Interface mutations in a nanobody designed against ribonuclease P protein

The starting design is a 117-residue nanobody (VHH) that rests mainly through CDR2 and CDR3 against the ribonuclease P protein component from Candidatus Woesebacteria. A prediction model supplies every structure and binding outcome here; none is measured.

Target: MALSFAHKIETPFGIEKVKKEGKIYQSENFGVAVLKRSDSGVSKFAVVVSNKISKLAVNRNRIKRAITDALRINLKKAPEGYDLVFLTKRSILIKTTEEVVKEVKSFLEKTSFNNNFK

Starting binder: EVQLVESGGGLVQTGGSLRLSCTASGSGFSLYNMGWYRQVPGTQYELVAGITSDGVTVYEDSVKGRFTISRDNAKNTLYLQMNSLKPEDTGMYYCAGFRPSQTTPSWGQGTQVTVSS

Folding the sequences together gives this model.
């Protein structure tokens, strides 16, 4: 089940702003650009799986779906008022869906992430 | 799903080479993302090298430049060429893979690699 529209970064310009201006947090198989918004609304997400990572849509879509499902399930762990862009690394392609979901959950659970996005 | 059988392990001196093979039975090998994993007793599995269905390779830092993963889809076979072997490369090596529709990988039974000093 996909993320609701309310939790999606709505425009390509919004995604590029987060990539350019956000702070980058590293995980094993992805980085996350994080930008604090001026409001206290729900956090919004985007997942980028580049053609440079894989030319096969089935591989890219599996990864995108795995990350978005993990975000949907773990929304309560995300702080409010942020835009987050997941930027996948090549290494993610050989991880199973289950491994990707676990990594997203762990990322959201980190103490510095939960407390220090302000 | 495929069944995977590894071969080519053995005892080798430091600095030596081995070539591991993993043969898949069943159909659809060309759709699989494949990897070699190793386990030293008392540890978790670690990815050594991976290769996607479209040929993208990934290596663990400790083996870069020494190991080469490859595949031959016509023979349903995955390879790992291991050069400049070190004692810390000792372990049980497993072939594993999954199609995009699989949530858990198919695993082989493993082949032992032992590197003596």
């Amino acid at each position: 089940m996909a993320l609701s529209f309310a939790h999606k970064i709505e425009t390509p310009f919004g995604i590029e702003k987060v990539k350019k201006e956000g702070k980058i947090y590293q995980s094993e198989n992805f980085g996350v650009a994080v930008l604090k918004r001026s409001d206290s609304g729900v956090s919004k997400f985007a997942v980028v799986v580049s053609n440079k990572i894989s030319k096969l849509a089935v591989n890219r879509n599996r990864i995108k779906r795995a990350i978005t499902d993990a975000l949907r399930i773990n929304l309560k762990k995300a702080p409010e008022g942020y835009d987050l862009v997941f930027l996948t690394k090549r290494s993610i392609l050989i991880k199973t869906t289950e491994e990707v979901v676990k990594e997203v959950k762990s990322f959201l659970e980190k103490t510095s992430f939960n407390n220090n996005f302000k | 799903e495929v069944q995977l059988v590894e071969s080519g392990g053995g005892l080798v001196q430091t600095g030596g080479s081995l070539r591991l093979s993993c043969t898949a039975s069943g159909s659809g090998f060309s759709l699989y993302n494949m990897g070699w994993y190793r386990q030293v007793p008392g540890t978790q599995y670690e990815l050594v090298a991976g290769i996607t269905s479209d040929g993208v390779t990934v290596y663990e830092d400790s083996v870069k430049g020494r190991f080469t993963i490859s595949r031959d889809n016509a023979k349903n076979t995955l390879y790992l060429q291991m050069n400049s072997l070190k004692p810390e490369d000792t372990g049980m090596y497993y072939c594993a893979g999954f199609r995009p529709s699989q949530t858990t990988p198919s695993w082989g039974q493993g082949t032992q690699v032992t590197v003596s000093s």

Numbering runs sequentially along each chain, without an antibody scheme. In CDR2, binder D54 hydrogen-bonds to target S54 and the K55 backbone, while binder T52, V56 and V58, with framework L47, cover target R90, S91, L93 and I94. In CDR3, binder F98 lies against target R62, I94, K95 and T96. Each step mutates the reference, meaning the best design so far. Mutations always refer to the binder.

Step 1 is T104G+P105R in CDR3, where T104 grazes target E98 and P105 rests on target T96. The predicted effect on binding is a large improvement, and this becomes the reference. R105 keeps the T96 contact and adds a salt bridge to target E99 and a hydrogen bond to the target I94 backbone. These bonds plausibly explain the gain, although glycine may also help the loop settle.

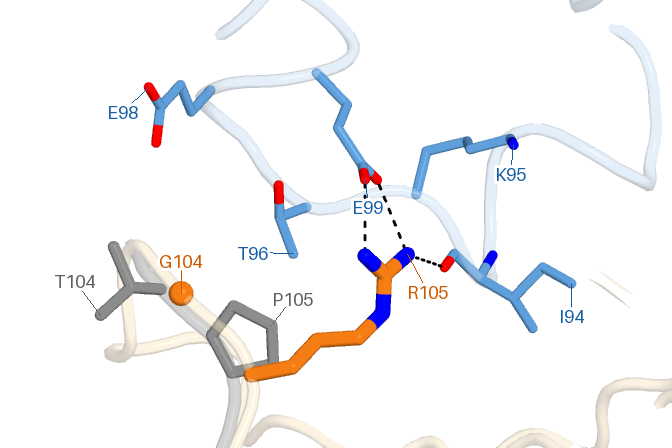
T104G+P105R near target I94, T96 and E99, with old side chains gray, new ones orange and target residues blue. Throughout, dashed lines are the polar contacts of just the one model drawn; the text counts only contacts that most of the models share.

Step 2 is S53Y+F98H+T103S. F98 spans four target residues, whereas S53 in CDR2 and T103 in CDR3 make only marginal contact. Predicted binding worsens. H98 retains only target T96, and binder D54 loses its bond to target S54. A smaller, more polar ring probably covers the patch less well, despite a new backbone hydrogen bond from S103 to target T96.

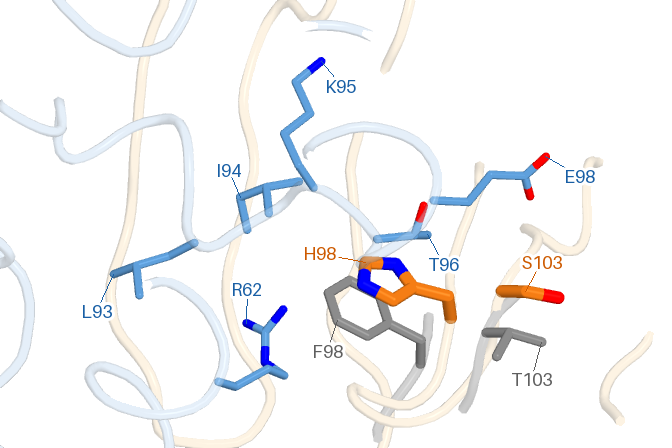
F98H and T103S beside target R62, I94, K95 and T96.

Step 3, F98G+P100R, replaces the same ring and a CDR3 proline that brushes target R62. Modelled binding is greatly diminished, and the binder cannot be placed reliably. Glycine removes the ring's surface and arginine brings positive charge near target R62; either could be responsible.

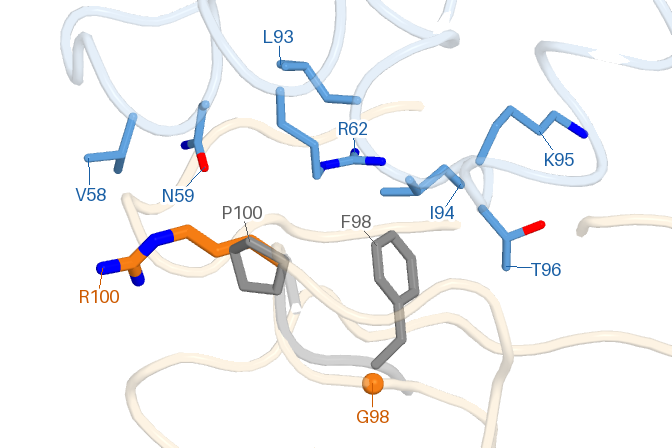
F98G+P100R near target V58, R62 and I94.

Step 4, T57P+F98P, changes the ring and a CDR2 threonine lying lightly against target R90. The variant is predicted to bind less strongly. P98 keeps target I94, K95 and T96 but misses R62, P57 has no stable contact, and binder V56 leaves target L93. Proline's short reach and rigid backbone may outweigh the contacts gained elsewhere.

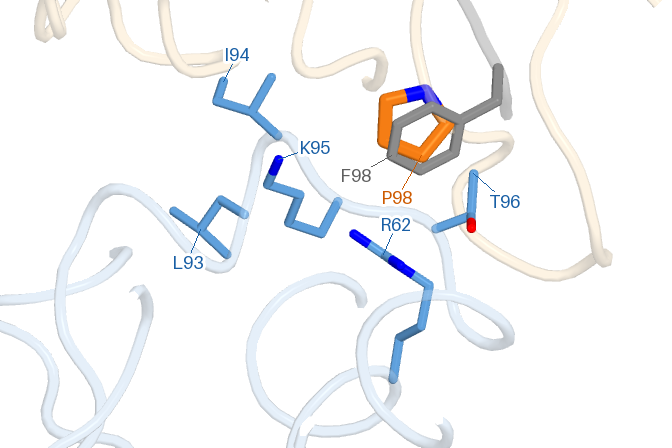
F98P with target R62, I94, K95 and T96.

Step 5 is G50A+I51K+T52V in CDR2, where G50 and I51 skim target I94 and T52 meets target L93. The computed effect on binding is a reduction. A50 now presses against I94 and V52 keeps L93, but K51 has no lasting contact and binder V58 loses target R90 and S91. Position 51 usually faces into the nanobody fold, so lysine may disturb the strand.

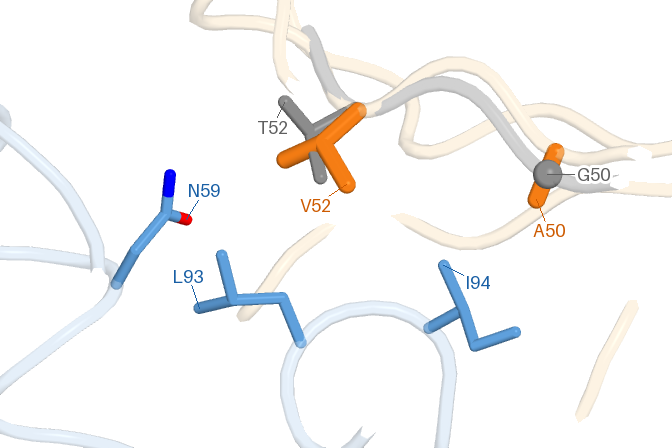
G50A and T52V beside target L93 and I94.

Step 6, F98L+R105Y, replaces the ring over target I94 and the arginine paired with target E99. Predicted binding worsens sharply, and no dependable complex emerges. Losing aromatic surface and a salt bridge together is a likely cause.

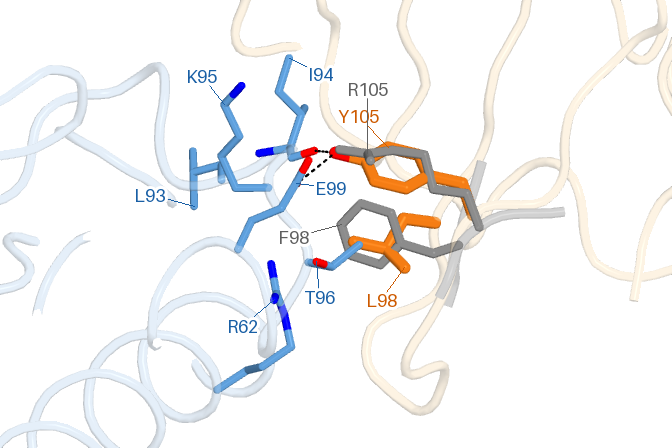
F98L+R105Y near target R62, I94, T96 and E99.

Step 7 is N33H+P100I+T103V. N33 in CDR1 brushes target N59, R62 and L93, P100 brushes target R62, and T103 skims target T96 and E98. Modelled binding is enhanced, and this variant becomes the reference. H33 hydrogen-bonds to target N59, I100 lies against target V58 and R62, and V103 has no steady partner. Fuller coverage of this target helix probably helps, though no single mutation can be credited.

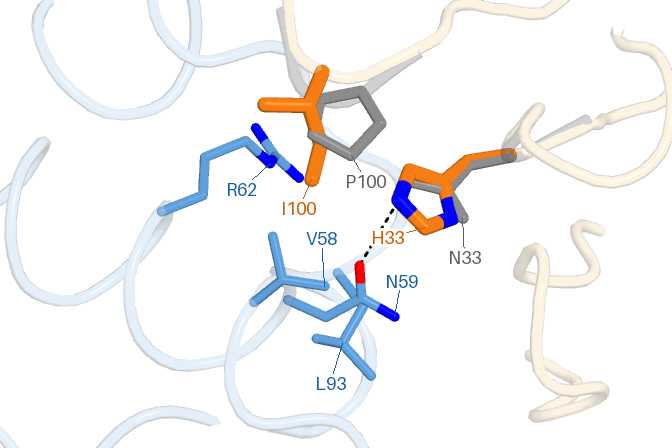
N33H and P100I facing target V58, N59 and R62.

Step 8 is I51F+G104H+R105D. I51 and G104 only graze the target, while R105 bridges to target E99. The variant is expected to bind far less strongly, and its position is unresolved. Aspartate would face a like charge at E99, and the two bulkier residues may add strain.

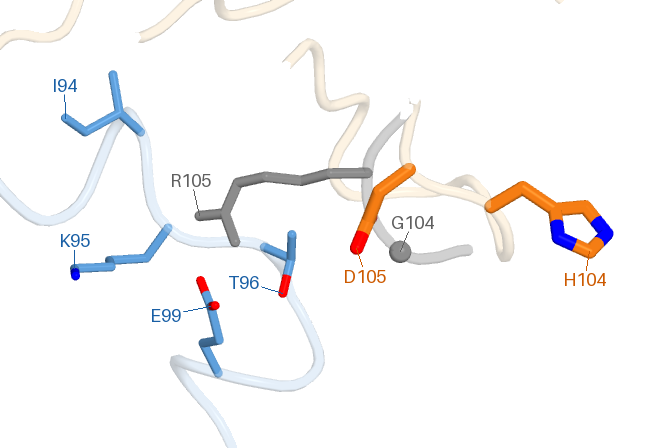
G104H and R105D near target T96 and E99, with the variant laid onto the earlier design's pose.

Step 9, H33E+V58N, changes the histidine bonded to target N59 and the valine covering target R90, S91 and I94. The predicted effect on binding is a large reduction. E33 touches target I94 instead, N58 keeps only S91, and binder D54 also loses its bond to N59. Polar groups probably suit the greasy surface around I94 poorly.

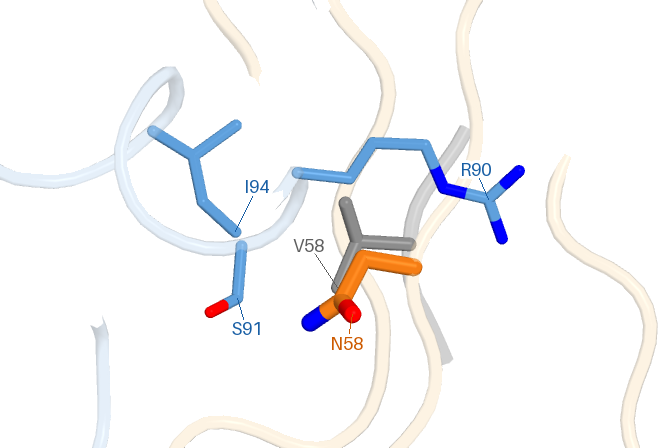
V58N beside target R90, S91 and I94.

Step 10, V58R+G104I, alters that valine and the glycine skimming target T96. Computed binding worsens greatly, leaving no trustworthy arrangement. Arginine could be repelled by target R90, and isoleucine could restrict a turn that glycine allows.

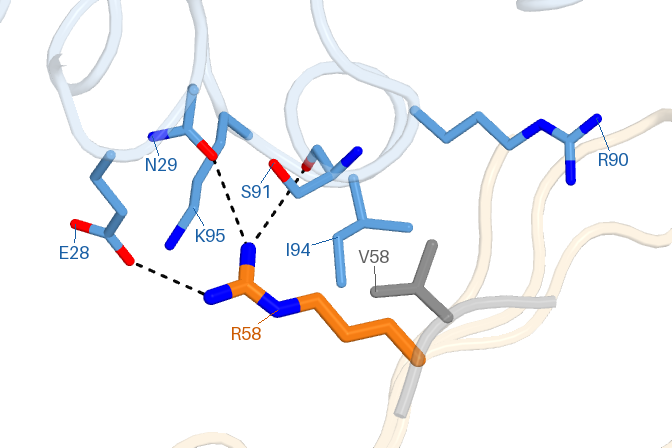
V58R near target R90, S91, I94 and K95.

Step 11 is H33M+I51L+G104I, replacing the partner of target N59 and two residues in faint contact with target I94 and T96. Modelled binding is greatly diminished, with the placement again uncertain. Methionine cannot reproduce histidine's hydrogen bond, and the recurrence of G104I casts suspicion on bulk there without isolating it.

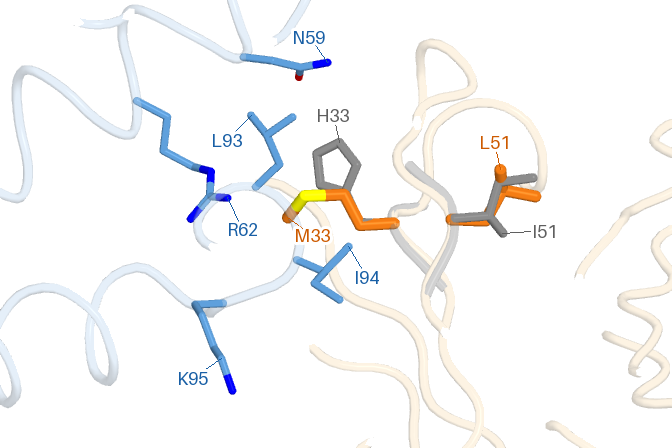
H33M and I51L near target N59, L93 and I94, with the variant superposed on the earlier design's pose.

Step 12 is T57S+F98Y. The T57 backbone hydrogen-bonds to target R90 in the current reference, and F98 retains its four contacts. The variant is predicted to bind less strongly. S57 loses that bond, while Y98 hydrogen-bonds to target T97 but leaves I94 and K95. Binder V56 and V58 also release target L93 and I94, respectively, suggesting that the hydroxyl draws the binder off the hydrophobic patch.

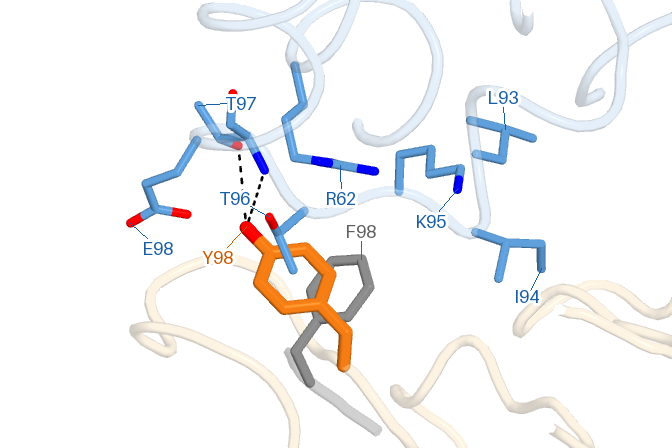
F98Y among target R62, I94, T96 and T97.

Step 13, V58L+R105Y, changes the valine over target R90, S91 and I94 and the arginine paired with target E99. The computed effect on binding is a large reduction. L58 loses R90, and Y105 hydrogen-bonds to E99 and the I94 backbone but forms no salt bridge. A neutral bond may be a poor substitute for the charge pair, though leucine may share the cost.

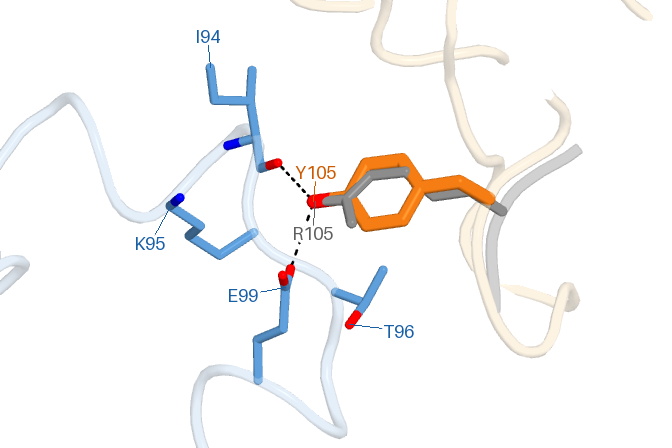
R105Y beside target I94, T96 and E99.

Step 14 is T57D+I100L, where the T57 backbone bonds to target R90 and I100 contacts target V58 and R62. Predicted binding worsens. D57 adds a salt bridge to R90, but L100 loses target V58, binder V58 loses target S91, and binder R105 sits close to the like charge of target K95. The exposed salt bridge apparently fails to offset these changes.

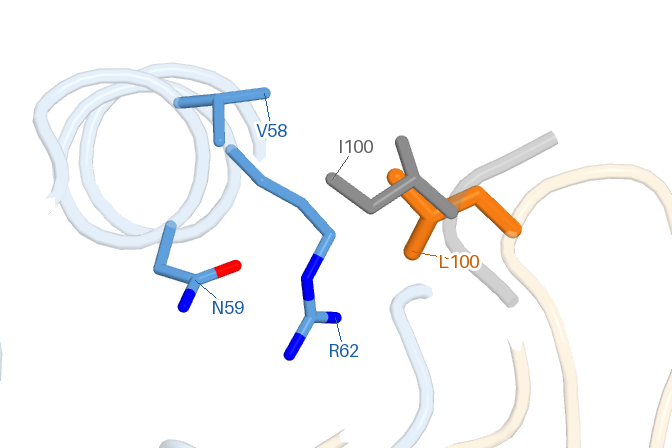
I100L facing target V58, N59 and R62.

Step 15 is I51V+V56D+F98I. I51 grazes target I94, V56 covers target R90 and L93, and F98 spans target R62, I94, K95 and T96. Modelled binding is greatly diminished. The binder shifts: D56 hydrogen-bonds to target S54 and N59, binder D54 loses target S54 and L56, and I98 meets target T96 and E99. Losing two hydrophobic anchors probably permits the slide.

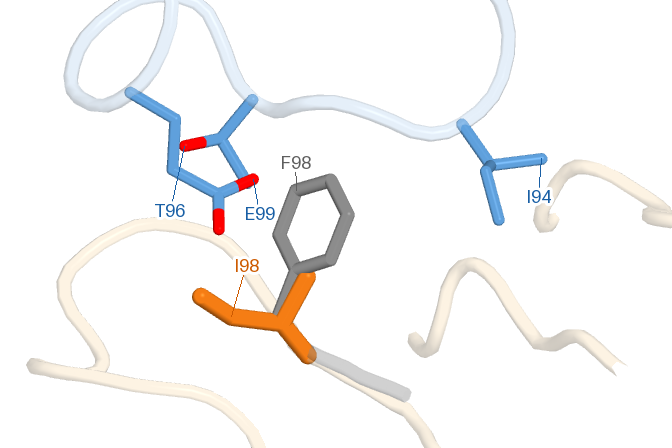
F98I near target I94, T96 and E99, with the old binder laid onto the new pose.

Step 16, F98Y+G104K, replaces the same ring and the glycine beside target T96. The variant is expected to bind less strongly. K104 finds no stable partner, and Y98 again reaches target T97 while leaving I94 and K95. The repeated pattern points toward the hydroxyl as a liability.

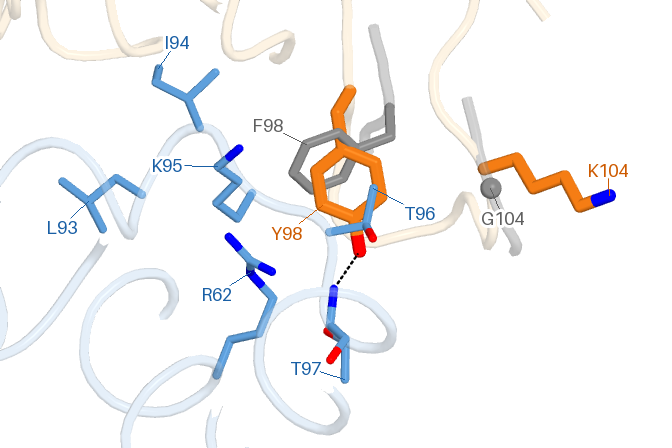
F98Y+G104K near target I94, K95, T96 and T97.

Step 17 is S53W+V56Y in CDR2, where S53 brushes target N59 and V56 covers target R90 and L93. The predicted effect on binding is a reduction. W53 gains target L56, but Y56 loses L93 and binder D54 loses its bond to target S54. That bond also disappears in step 2, so a large ring at 53 may displace the loop.

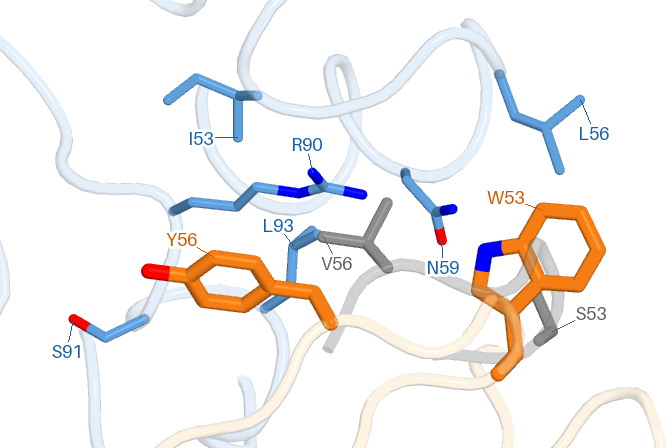
S53W+V56Y beside target L56, N59, R90 and L93.

Step 18, D54R+V56N, replaces the aspartate bonded to target S54 and N59 and the valine over target R90 and L93. Computed binding worsens sharply, with no credible docking. Arginine likely forfeits those bonds and adds positive charge near target K55, while asparagine offers L93 little hydrophobic surface.

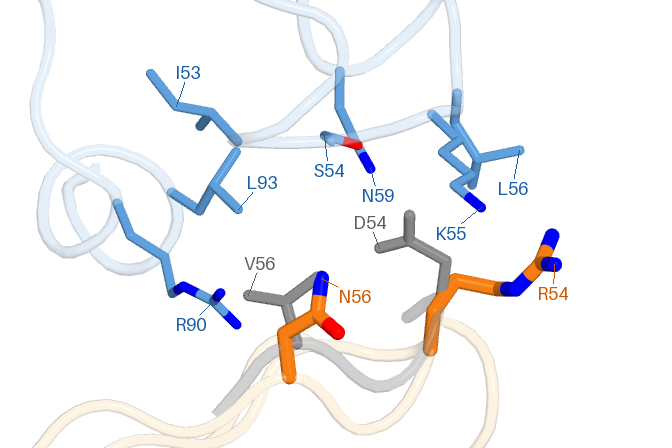
D54R+V56N near target S54, K55, N59, R90 and L93.

Step 19, F98A+R105P, removes the ring over target I94 and the arginine paired with target E99. Modelled binding is greatly diminished, and no reliable complex forms. Alanine and proline are probably too short to replace those contacts.

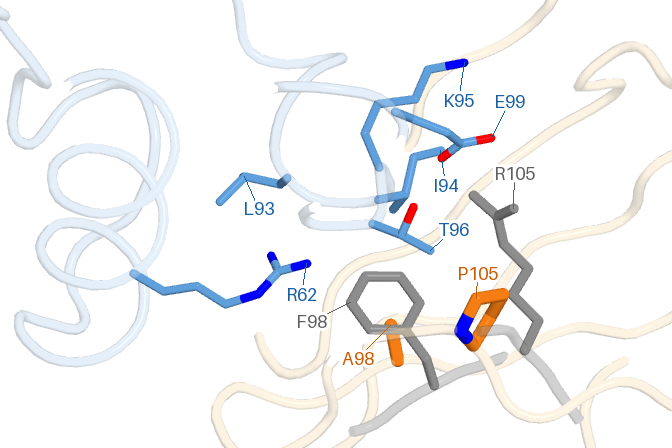
F98A+R105P near target R62, I94, T96 and E99.

The best design overall comes from step 7 and carries N33H+P100I+T103V+T104G+P105R. It is predicted to bind far better than the start, with moderate confidence in the modelled interface.

Final binder: EVQLVESGGGLVQTGGSLRLSCTASGSGFSLYHMGWYRQVPGTQYELVAGITSDGVTVYEDSVKGRFTISRDNAKNTLYLQMNSLKPEDTGMYYCAGFRISQVGRSWGQGTQVTVSS

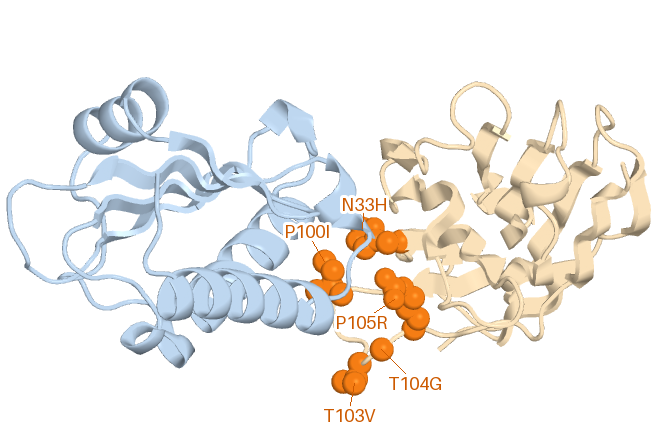
The whole final complex, with the target pale blue, the binder pale orange and side chains that differ from the start as orange spheres.

For this target, the predictions favor compact hydrophobic cover of target L93 and I94, supplied by binder L47, T52, V56 and V58, with phenylalanine at binder 98 spanning target R62 and I94 to T96. Around that core they favor arginine at 105 for target E99, aspartate at 54 for target S54 and N59, histidine at 33 for target N59, and isoleucine at 100 for target V58 and R62. They disfavor replacing F98, even with tyrosine, as well as polar or larger residues at 56 and 58, large rings at 53, bulk at 104 and loss of positive charge at 105. Because every step combines mutations, these preferences remain inferences, and new polar bonds do not appear to compensate for lost hydrophobic contact.